# A minibinder on the helix and strand surface of a bacterial thioesterase domain

The binder covered a patch of a bacterial thioesterase domain protein where a helical stretch lies beside several strands. Lysines dot this surface, interspersed with nonpolar side chains. All structures and binding outcomes described here came from computational prediction, and none was measured.

Target sequence: MDKKEFEQFLHRQIPVTKAMEFSVLEFTASRVRISAKLEPNRNHHLTAFGGSISCLMTVTGWALVYANIKEIDPNAHIVISKSNIRYLKPLKKDFTAECVLTNEADKINLFKMYNKNHKGKLSVKVHCCEDGFLAAEFEGQYVAFNND

Starting binder, 93 residues: SSLGQRLIDIIKGFAASVGIDLDKLNDLAIEVSLDYLEGDDVDPFAFRVAREGVEDVYDEMVLENPGDPERIARARQLMEEALRQVDEVEAQA

The predicted pose of the binder on its target:
């Protein structure tokens, strides 16, 4: 699945991402980058709405989990169980979130859990930037499962 | 008692020591860890799963006690003790 196919899939699975104008810049098992347009996500101060920033980072983390779990079950359900976000500075332009899988052991652990019981978990970090400058940080724990 | 059951007992013992009832808790991440540790087929990743389970219980205790720094500090000490128990089980395996 290339990034164009994934973007169409994303907009179908999570329809609000189309309205927020999320665009997939990179989609691999090790790295996901998704951008958002400022205009549909702005507040009356012409900066990005905090809820949209949180949504972009949540979706980017979700996408990294999907990019990995689809290798063993493309029909797995993925939910977020908990997250933490820090808003470091305002965003005044289009913005990009990035999630990187830095440790292969995290992927192996997810797969071992999932293969045993059709349920696994993965924690990820996501950062959001404007023009390469850090504006927000996110930590999220996701659960992948299938009740079949 | 199996290796998995010893690790489950460490998680449950820690939860009890910090006032978390795992039988009543509705937390998907902790359930994933406990389910992984059940059964005969436990592997080297079991110790990582057990540590994650202990840490998730600590996070639940913090969420239930957001304005109690003395209780949080005590729970952190108890967490470190539980993590050491996992290390001891790993060293014996």
């Amino acid at each position: 699945m290339d990034k164009k196919e994934f973007e169409q899939f994303l907009h179908r699975q999570i329809p609000v991402t189309k309205a927020m104008e999320f665009s997939v810049l990179e989609f691999t098992a090790s790295r996901v980058r998704i951008s958002a347009k400022l205009e549909p996500n702005r507040n009356h101060h012409l900066t990005a709405f905090g809820g949209s920033i949180s949504c972009l980072m949540t979706v980017t983390g979700w996408a990294l989990v999907y990019a990995n779990i689809k290798e063993i079950d493309p029909n797995a359900h993925i939910v977020i169980s908990k997250s933490n976000i820090r808003y470091l500075k305002p965003l005044k332009k289009d913005f990009t979130a990035e999630c990187v899988l830095t440790n292969e052991a995290d992927k192996i652990n997810l797969f071992k859990m999932y293969n045993k019981n059709h349920k696994g978990k993965l924690s990820v970090k996501v950062h959001c930037c404007e023009d390469g400058f850090l504006a927000a940080e996110f930590e999220g724990q996701y659960v992948a499962f299938n009740n079949d | 008692s199996s290796l998995g059951q010893r690790l489950i007992d460490i998680i449950k013992g820690f939860a009890a020591s910090v006032g978390i009832d795992l039988d009543k808790l509705n937390d998907l991440a902790i359930e994933v860890s406990l389910d992984y540790l059940e059964g005969d087929d436990v592997d080297p990743f079991a110790f990582r799963v057990a540590r994650e389970g202990v840490e998730d219980v600590y996070d639940e205790m913090v969420l239930e006690n957001p304005g109690d720094p003395e209780r949080i500090a005590r729970a952190r000490q108890l967490m470190e003790e539980a993590l050491r128990q996992v290390d001891e089980v790993e060293a014996q395996a």

In the binder's second helix, L28 rested on target V143, V32 on target K119 and G120, and Y36 on target K112, M113 and K116. A loop carrying E38 and D43 led into the third helix. There F45 lay against the target helix, while D56 and D59 paired with lysines on the target strands.

Each round was built on and compared with the reference, the best design up to that point, beginning with the starting binder.

## Across the helix and strand faces

Round 1 substituted A to K at position 29 and F to E at position 45. The predicted consequence was greatly weakened binding. A29 had grazed target S81, K121, Q141 and V143, and F45 had leaned on target I108, N109 and K112. The variant could not be placed reliably, so any explanation is inferred: lysine may have been repelled by target K121, and glutamate offered little of the ring's nonpolar surface.

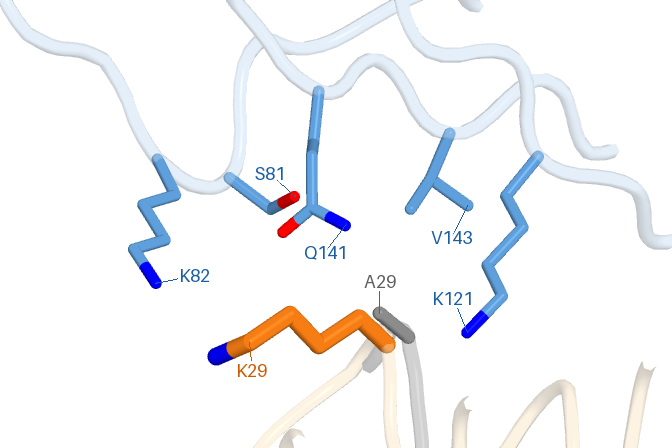
A to K at position 29, with the old side chain in gray, the new one in orange, and target residues including S81, K121, Q141 and V143 in blue. Here and below, any dashes link polar atoms that lie close in one sampled model; the discussion ignores those that don't recur across predictions.

Round 2 combined V to W at position 32, L to Y at 37, V to Q at 49 and D to L at 56. Think of this set as a large downgrade to predicted binding. No dependable complex emerged. Tryptophan may have been too bulky beside target G120, while leucine could not reproduce D56's salt bridges to target K82 and K121. V49 had touched target M113, and L37 had lacked a consistent partner.

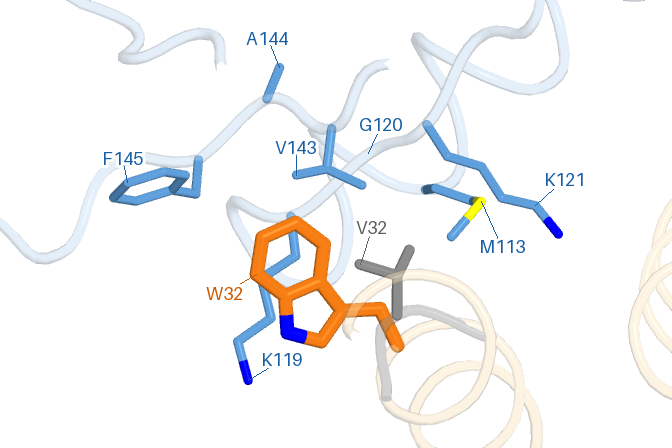
V to W at position 32, with target M113, K119, G120, K121 and V143.

Round 3 made A to W at position 29, L to E at 37, F to R at 45 and D to K at 56. Modeling suggested that the binder lost much of its affinity. Its placement became uncertain. A positive charge now replaced an acid that had paired with target lysines, making repulsion plausible, though crowding at 29 or the missing ring at 45 could also have contributed.

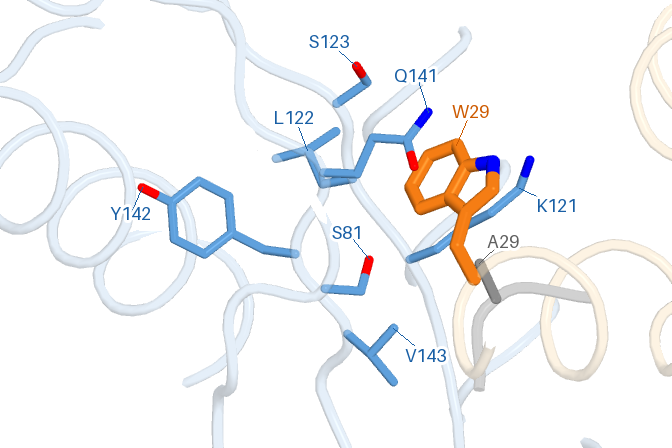
A to W at position 29, with target S81, K121, Q141 and V143.

## The aromatic contacts along the target helix

Round 4 tried L to V at position 28 and F to L at position 45: essentially no change in predicted binding. V28 still met target V143. L45 kept target N109 and K112 but lost I108, and binder R48 and V49 gave up their packing against the target helix. Smaller nonpolar side chains seemed tolerable, though the contacts did not explain why these losses cost so little. Neither substitution was kept.

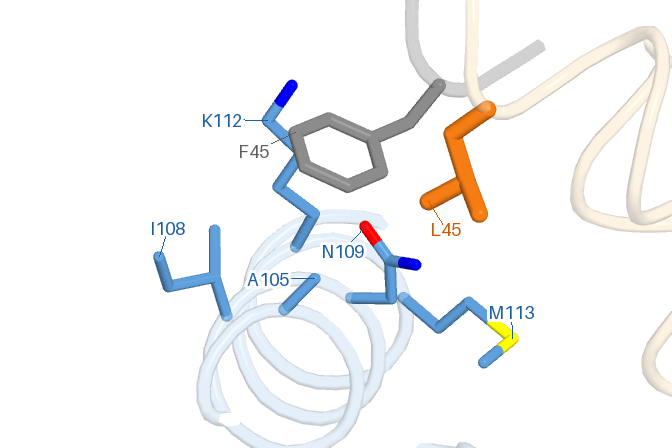
F to L at position 45, with target I108, N109 and K112.

Round 5 introduced A to D at position 29 and Y to F at position 36. Once these were made, the binder was expected to grip about as tightly as the reference. D29 hydrogen-bonded to target S81 and Q141, which alanine had only brushed. F36 retained target M113 and K116 but not K112. Target K82 exchanged its salt bridge with binder D59 for one with D27. Gains and losses may have cancelled, and the reference stayed.

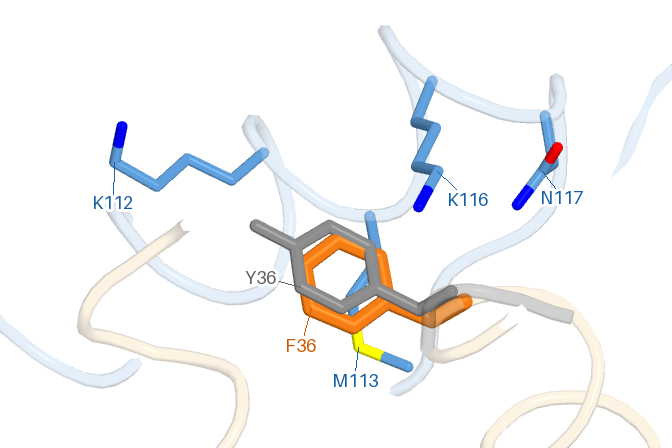
Y to F at position 36, with target K112, M113, K116 and N117.

Round 6 substituted E to R at position 38 and F to R at position 45. The computed consequence was weakened binding. R38 lost the backbone hydrogen bond to target K116, and R45 held target I108 and K112 but not N109. The salt bridge from binder D43 to target K112 also vanished, as did D35's backbone bond to target N117. Added positive charge probably suited this lysine-bearing helix poorly.

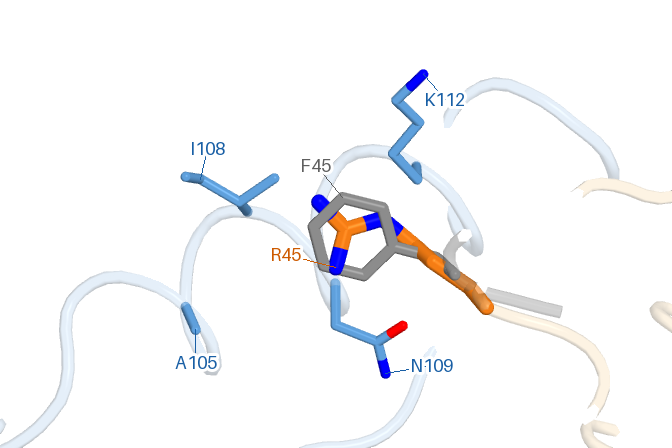
F to R at position 45, with target A105, I108, N109 and K112.

Round 7 paired Y to K at position 36 with F to T at position 45. This amounted to a major downgrade to modelled binding. Both rings had lain along the target helix, sharing target K112, and no convincing bound arrangement was found without them. A positive side chain and a short polar one presumably could not replace that broad packing.

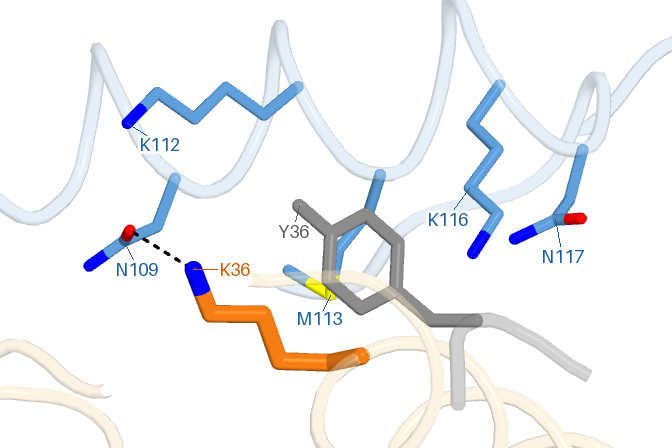
Y to K at position 36, with target K112, M113 and K116.

## The strands around target K121 and V143

Round 8 made L to H at position 28, V to I at 49, E to I at 52 and D to P at 56. Modeling indicated a steep loss of affinity. The new contacts could not be established. Binder E52 and D56 had both engaged target K121, and both charges were now gone. Proline may also have disturbed the third helix, and histidine was a more polar partner for target V143.

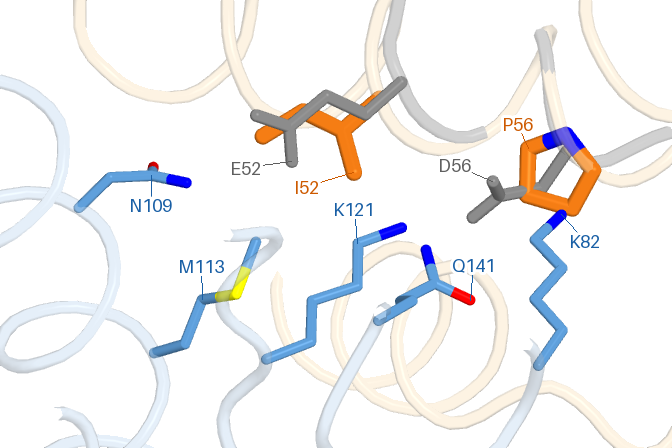
E to I at position 52 and D to P at 56, laid onto the earlier design's pose, with target K82, K121 and Q141.

Round 9 tried L to F at position 28, S to D at 33, Y to F at 36 and L to F at 63: a better binder, by prediction. F28 reached target F145 as well as V143, and D33 turned serine's hydrogen bond with target K121 into a salt bridge. F36 preserved tyrosine's contacts, while position 63, in the third helix, remained without a steady partner. Wider packing and charge pairing were plausible causes, though no substitution was isolated. All four entered the new reference.

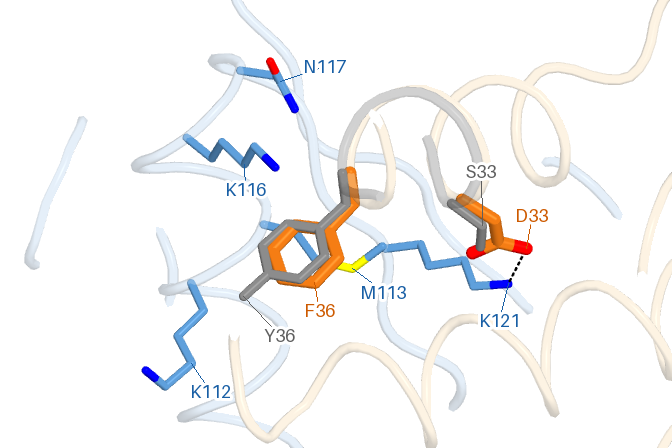
Y to F at position 36 and S to D at 33, with target K112, M113, K116 and K121.

Round 10 introduced V to A at position 49 and D to E at position 56. With these in place, the binder was predicted to grip more tightly than the reference. A49 only skimmed target M113, where valine had packed. E56 kept the links to target K121 and Q141 but lost K82, and binder V32 gained contact with target K121. The smaller residue and longer acid may have let the helices settle more comfortably, but the contacts alone did not explain the gain. Both substitutions were carried forward.

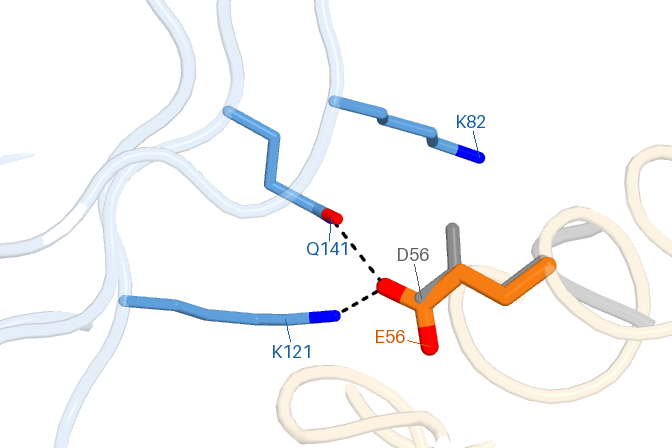
D to E at position 56, with target K82, K121 and Q141.

Round 11 substituted F to L at position 28, D to S at 33, F to Y at 36 and A to Q at 49. The modelled consequence was sharply weakened binding. F28 had by then covered target V79, V143 and F145, whereas leucine met only V143. S33 formed a hydrogen bond to target K121 in place of the salt bridge, and Y36 lost target K112. Q49 added hydrogen bonds to target N109 and K121, but its own effect could not be separated from the three reversions.

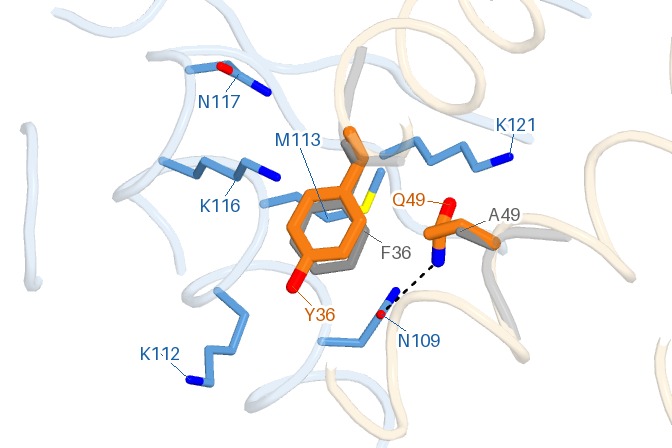
F to Y at position 36 and A to Q at 49, with target N109, K112, M113, K116 and K121.

Round 12 combined F to L at position 28, A to G at 29, E to K at 38 and G to D at 39. Think of these as a severe downgrade to expected binding. No trustworthy binding mode remained. Leucine offered less surface to the target strands, glycine may have loosened the second helix, and K38 brought like charge toward target K116. Loop residue G39 had made no lasting contact.

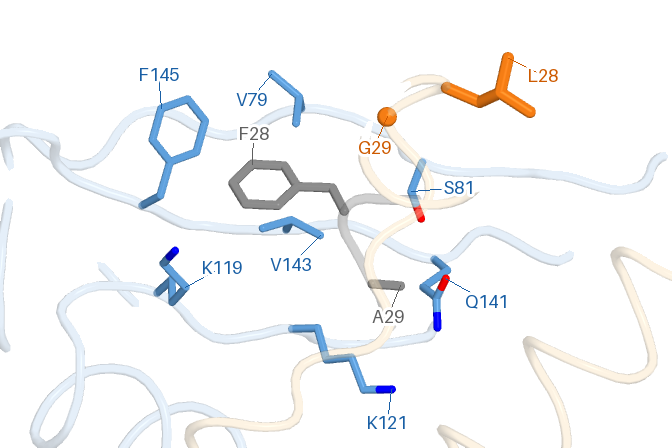
F to L at position 28 and A to G at 29, overlaid on the earlier design's pose, with target V79, S81, V143 and F145.

## The junction of helix and strand

Round 13 made V to I at position 32 and F to M at position 36. Modeling suggested that the binder lost affinity. I32 kept valine's contacts and added target M113. M36 stayed on target K112 and M113 but lost its packing and backbone bond with K116. Binder D35 shifted its backbone bond from target N117 to K116, and F28 left target V79. Extra bulk at 32 or a flexible chain at 36 may have nudged the second helix.

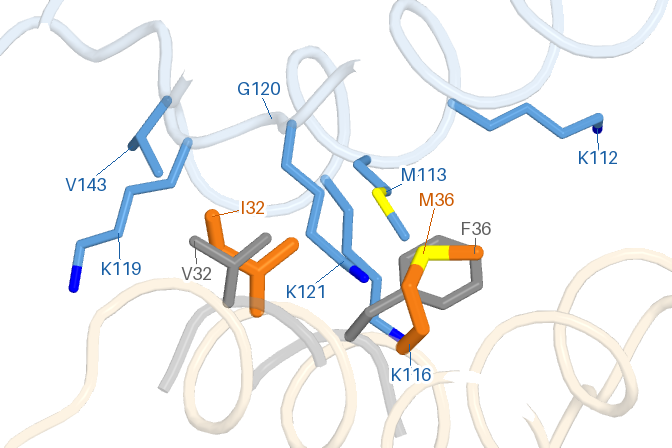
V to I at position 32 and F to M at 36, with target M113, K116, K119 and G120.

Round 14 tried V to Q at position 32 and F to Y at position 36: a much worse binder in the prediction. Q32 still met target K119, G120 and V143 but no longer K121. Target K112 lost both the ring at binder position 36 and its salt bridge with binder D43. Since the starting design had accommodated tyrosine, a polar amide in valine's snug site was a reasonable, unproven suspect.

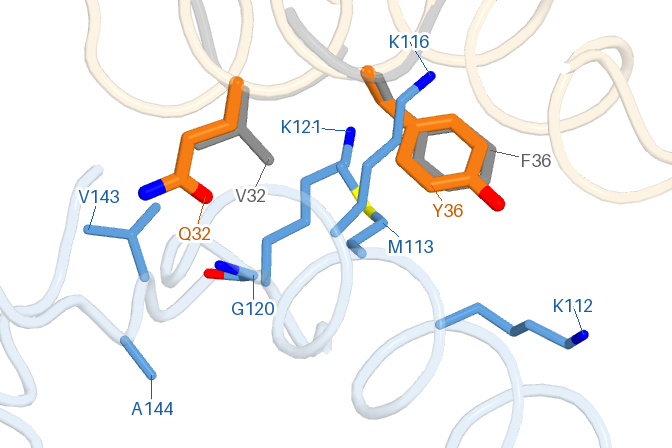
V to Q at position 32 and F to Y at 36, with target K112, M113, G120, K121 and V143.

## The target lysines and their neighbours

Round 15 introduced D to E at position 33, D to H at 43, E to V at 52 and E to S at 56. Once these were made, the binder was expected to grip far more loosely than the reference. It had no well-defined position on the target. Binder D33, E52 and E56 had all formed salt bridges with target K121, and D43 with target K112. Removing three acids probably dismantled much of this charge pairing.

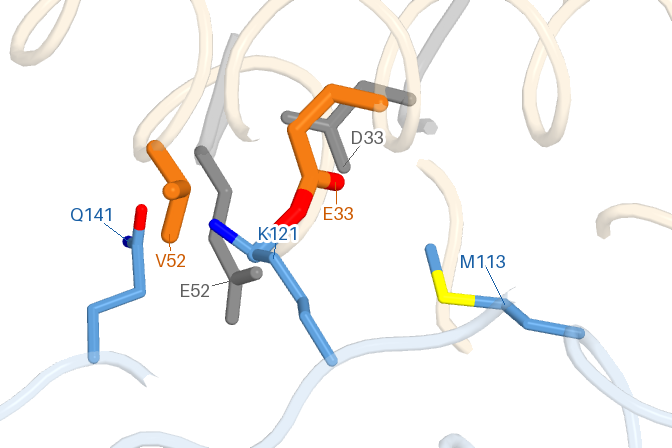
D to E at position 33 and E to V at 52, with target M113, K121 and Q141.

Round 16 substituted F to Y at position 36, L to V at 37, F to M at 45 and E to Y at 52. The predicted consequence was much weaker binding. Y36 lost target K112, V37 lost a faint contact with target K116, and M45 traded target I108 and K112 for M113. Y52 lay against target K121 without glutamate's salt bridge. Binder E38 and D43 also lost their bonds to the target helix, suggesting that the disturbance extended into the loop.

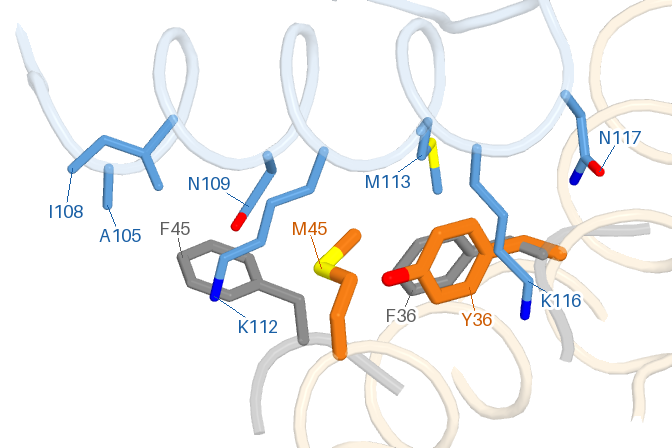
F to Y at position 36 and F to M at 45, with target I108, N109, K112, M113 and K116.

Round 17 combined A to I at position 29, D to T at 35, F to E at 36 and E to D at 38. The set was a large downgrade to computed binding. The complex was too uncertain to interpret. Threonine could not sustain D35's salt bridge to target K119, and isoleucine may have crowded alanine's site. Despite the nearby lysines, glutamate was probably a poor replacement for a ring resting on target M113.

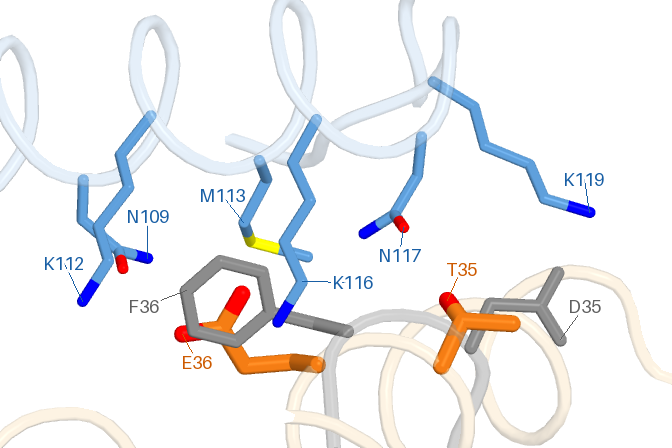
F to E at position 36 and D to T at 35, with target M113, K116, N117 and K119.

Round 18 made A to G at position 29, E to F at 31, V to I at 32 and F to R at 36, all in the second helix. Modeling pointed to a heavy loss of affinity. No reliable placement was obtained. Binder E31 had paired with target K119, which phenylalanine could not do by charge, and R36 may have been repelled by target K112 and K116.

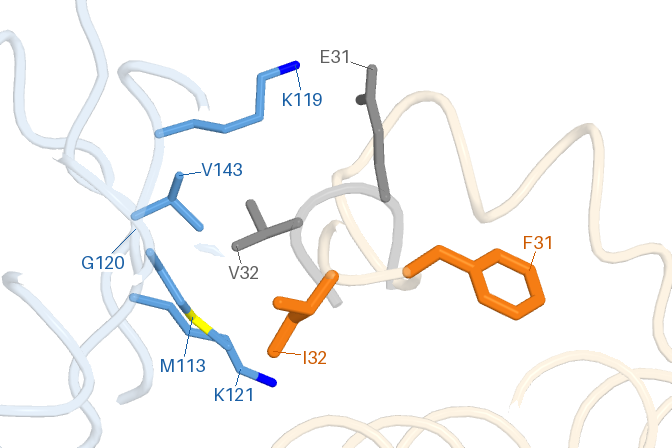
V to I at position 32 and E to F at 31, superimposed on the earlier design's pose, with target K119, G120, K121 and V143.

## The interface as a whole

The design from round 10 was the best overall, with a confidently modelled interface and far better predicted binding than the start. It carried L to F at position 28, S to D at 33, Y to F at 36, V to A at 49, D to E at 56 and L to F at 63.

Final binder: SSLGQRLIDIIKGFAASVGIDLDKLNDFAIEVDLDFLEGDDVDPFAFRAAREGVEEVYDEMVFENPGDPERIARARQLMEEALRQVDEVEAQA

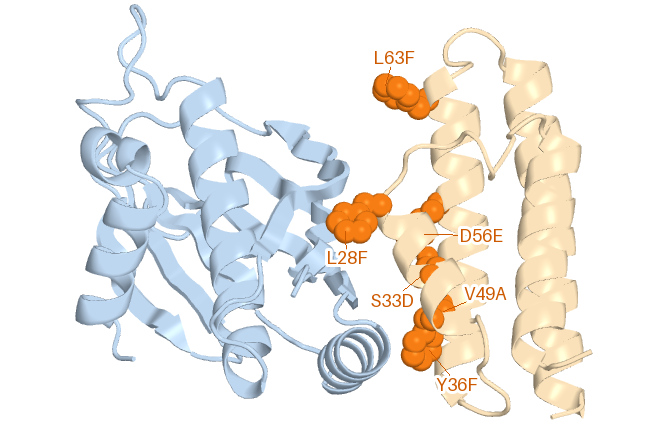
The whole final complex, with the target in pale blue, the binder in pale orange and the side chains that differ from the start as orange spheres.

The predictions favored nonpolar packing surrounded by acids, although every round changed several positions, so individual preferences remain inferences. On the strands, they favored binder F28 across target V79, V143 and F145, with compact V32 beside target G120. On the target helix, they favored phenylalanine at binder positions 36 and 45, with leucine tolerated at 45. Alanine suited position 49 alongside E56, and position 29 accommodated alanine or aspartate.

Among the acids, the favored arrangement set binder D33, E52 and E56 around target K121, E31 and D35 at target K119, D43 at target K112, and D59 at target K82. Binder R48 supplied the opposite pairing with target D106, and backbone hydrogen bonds tied binder positions 35, 36 and 38 to target K116 and N117.

The predictions disfavored designs that put positive charge at binder positions 29, 36, 38, 45 or 56, stripped the acids around target K121, replaced the ring at 36, made position 32 bulky or polar, or introduced glycine or proline into the contacting helices.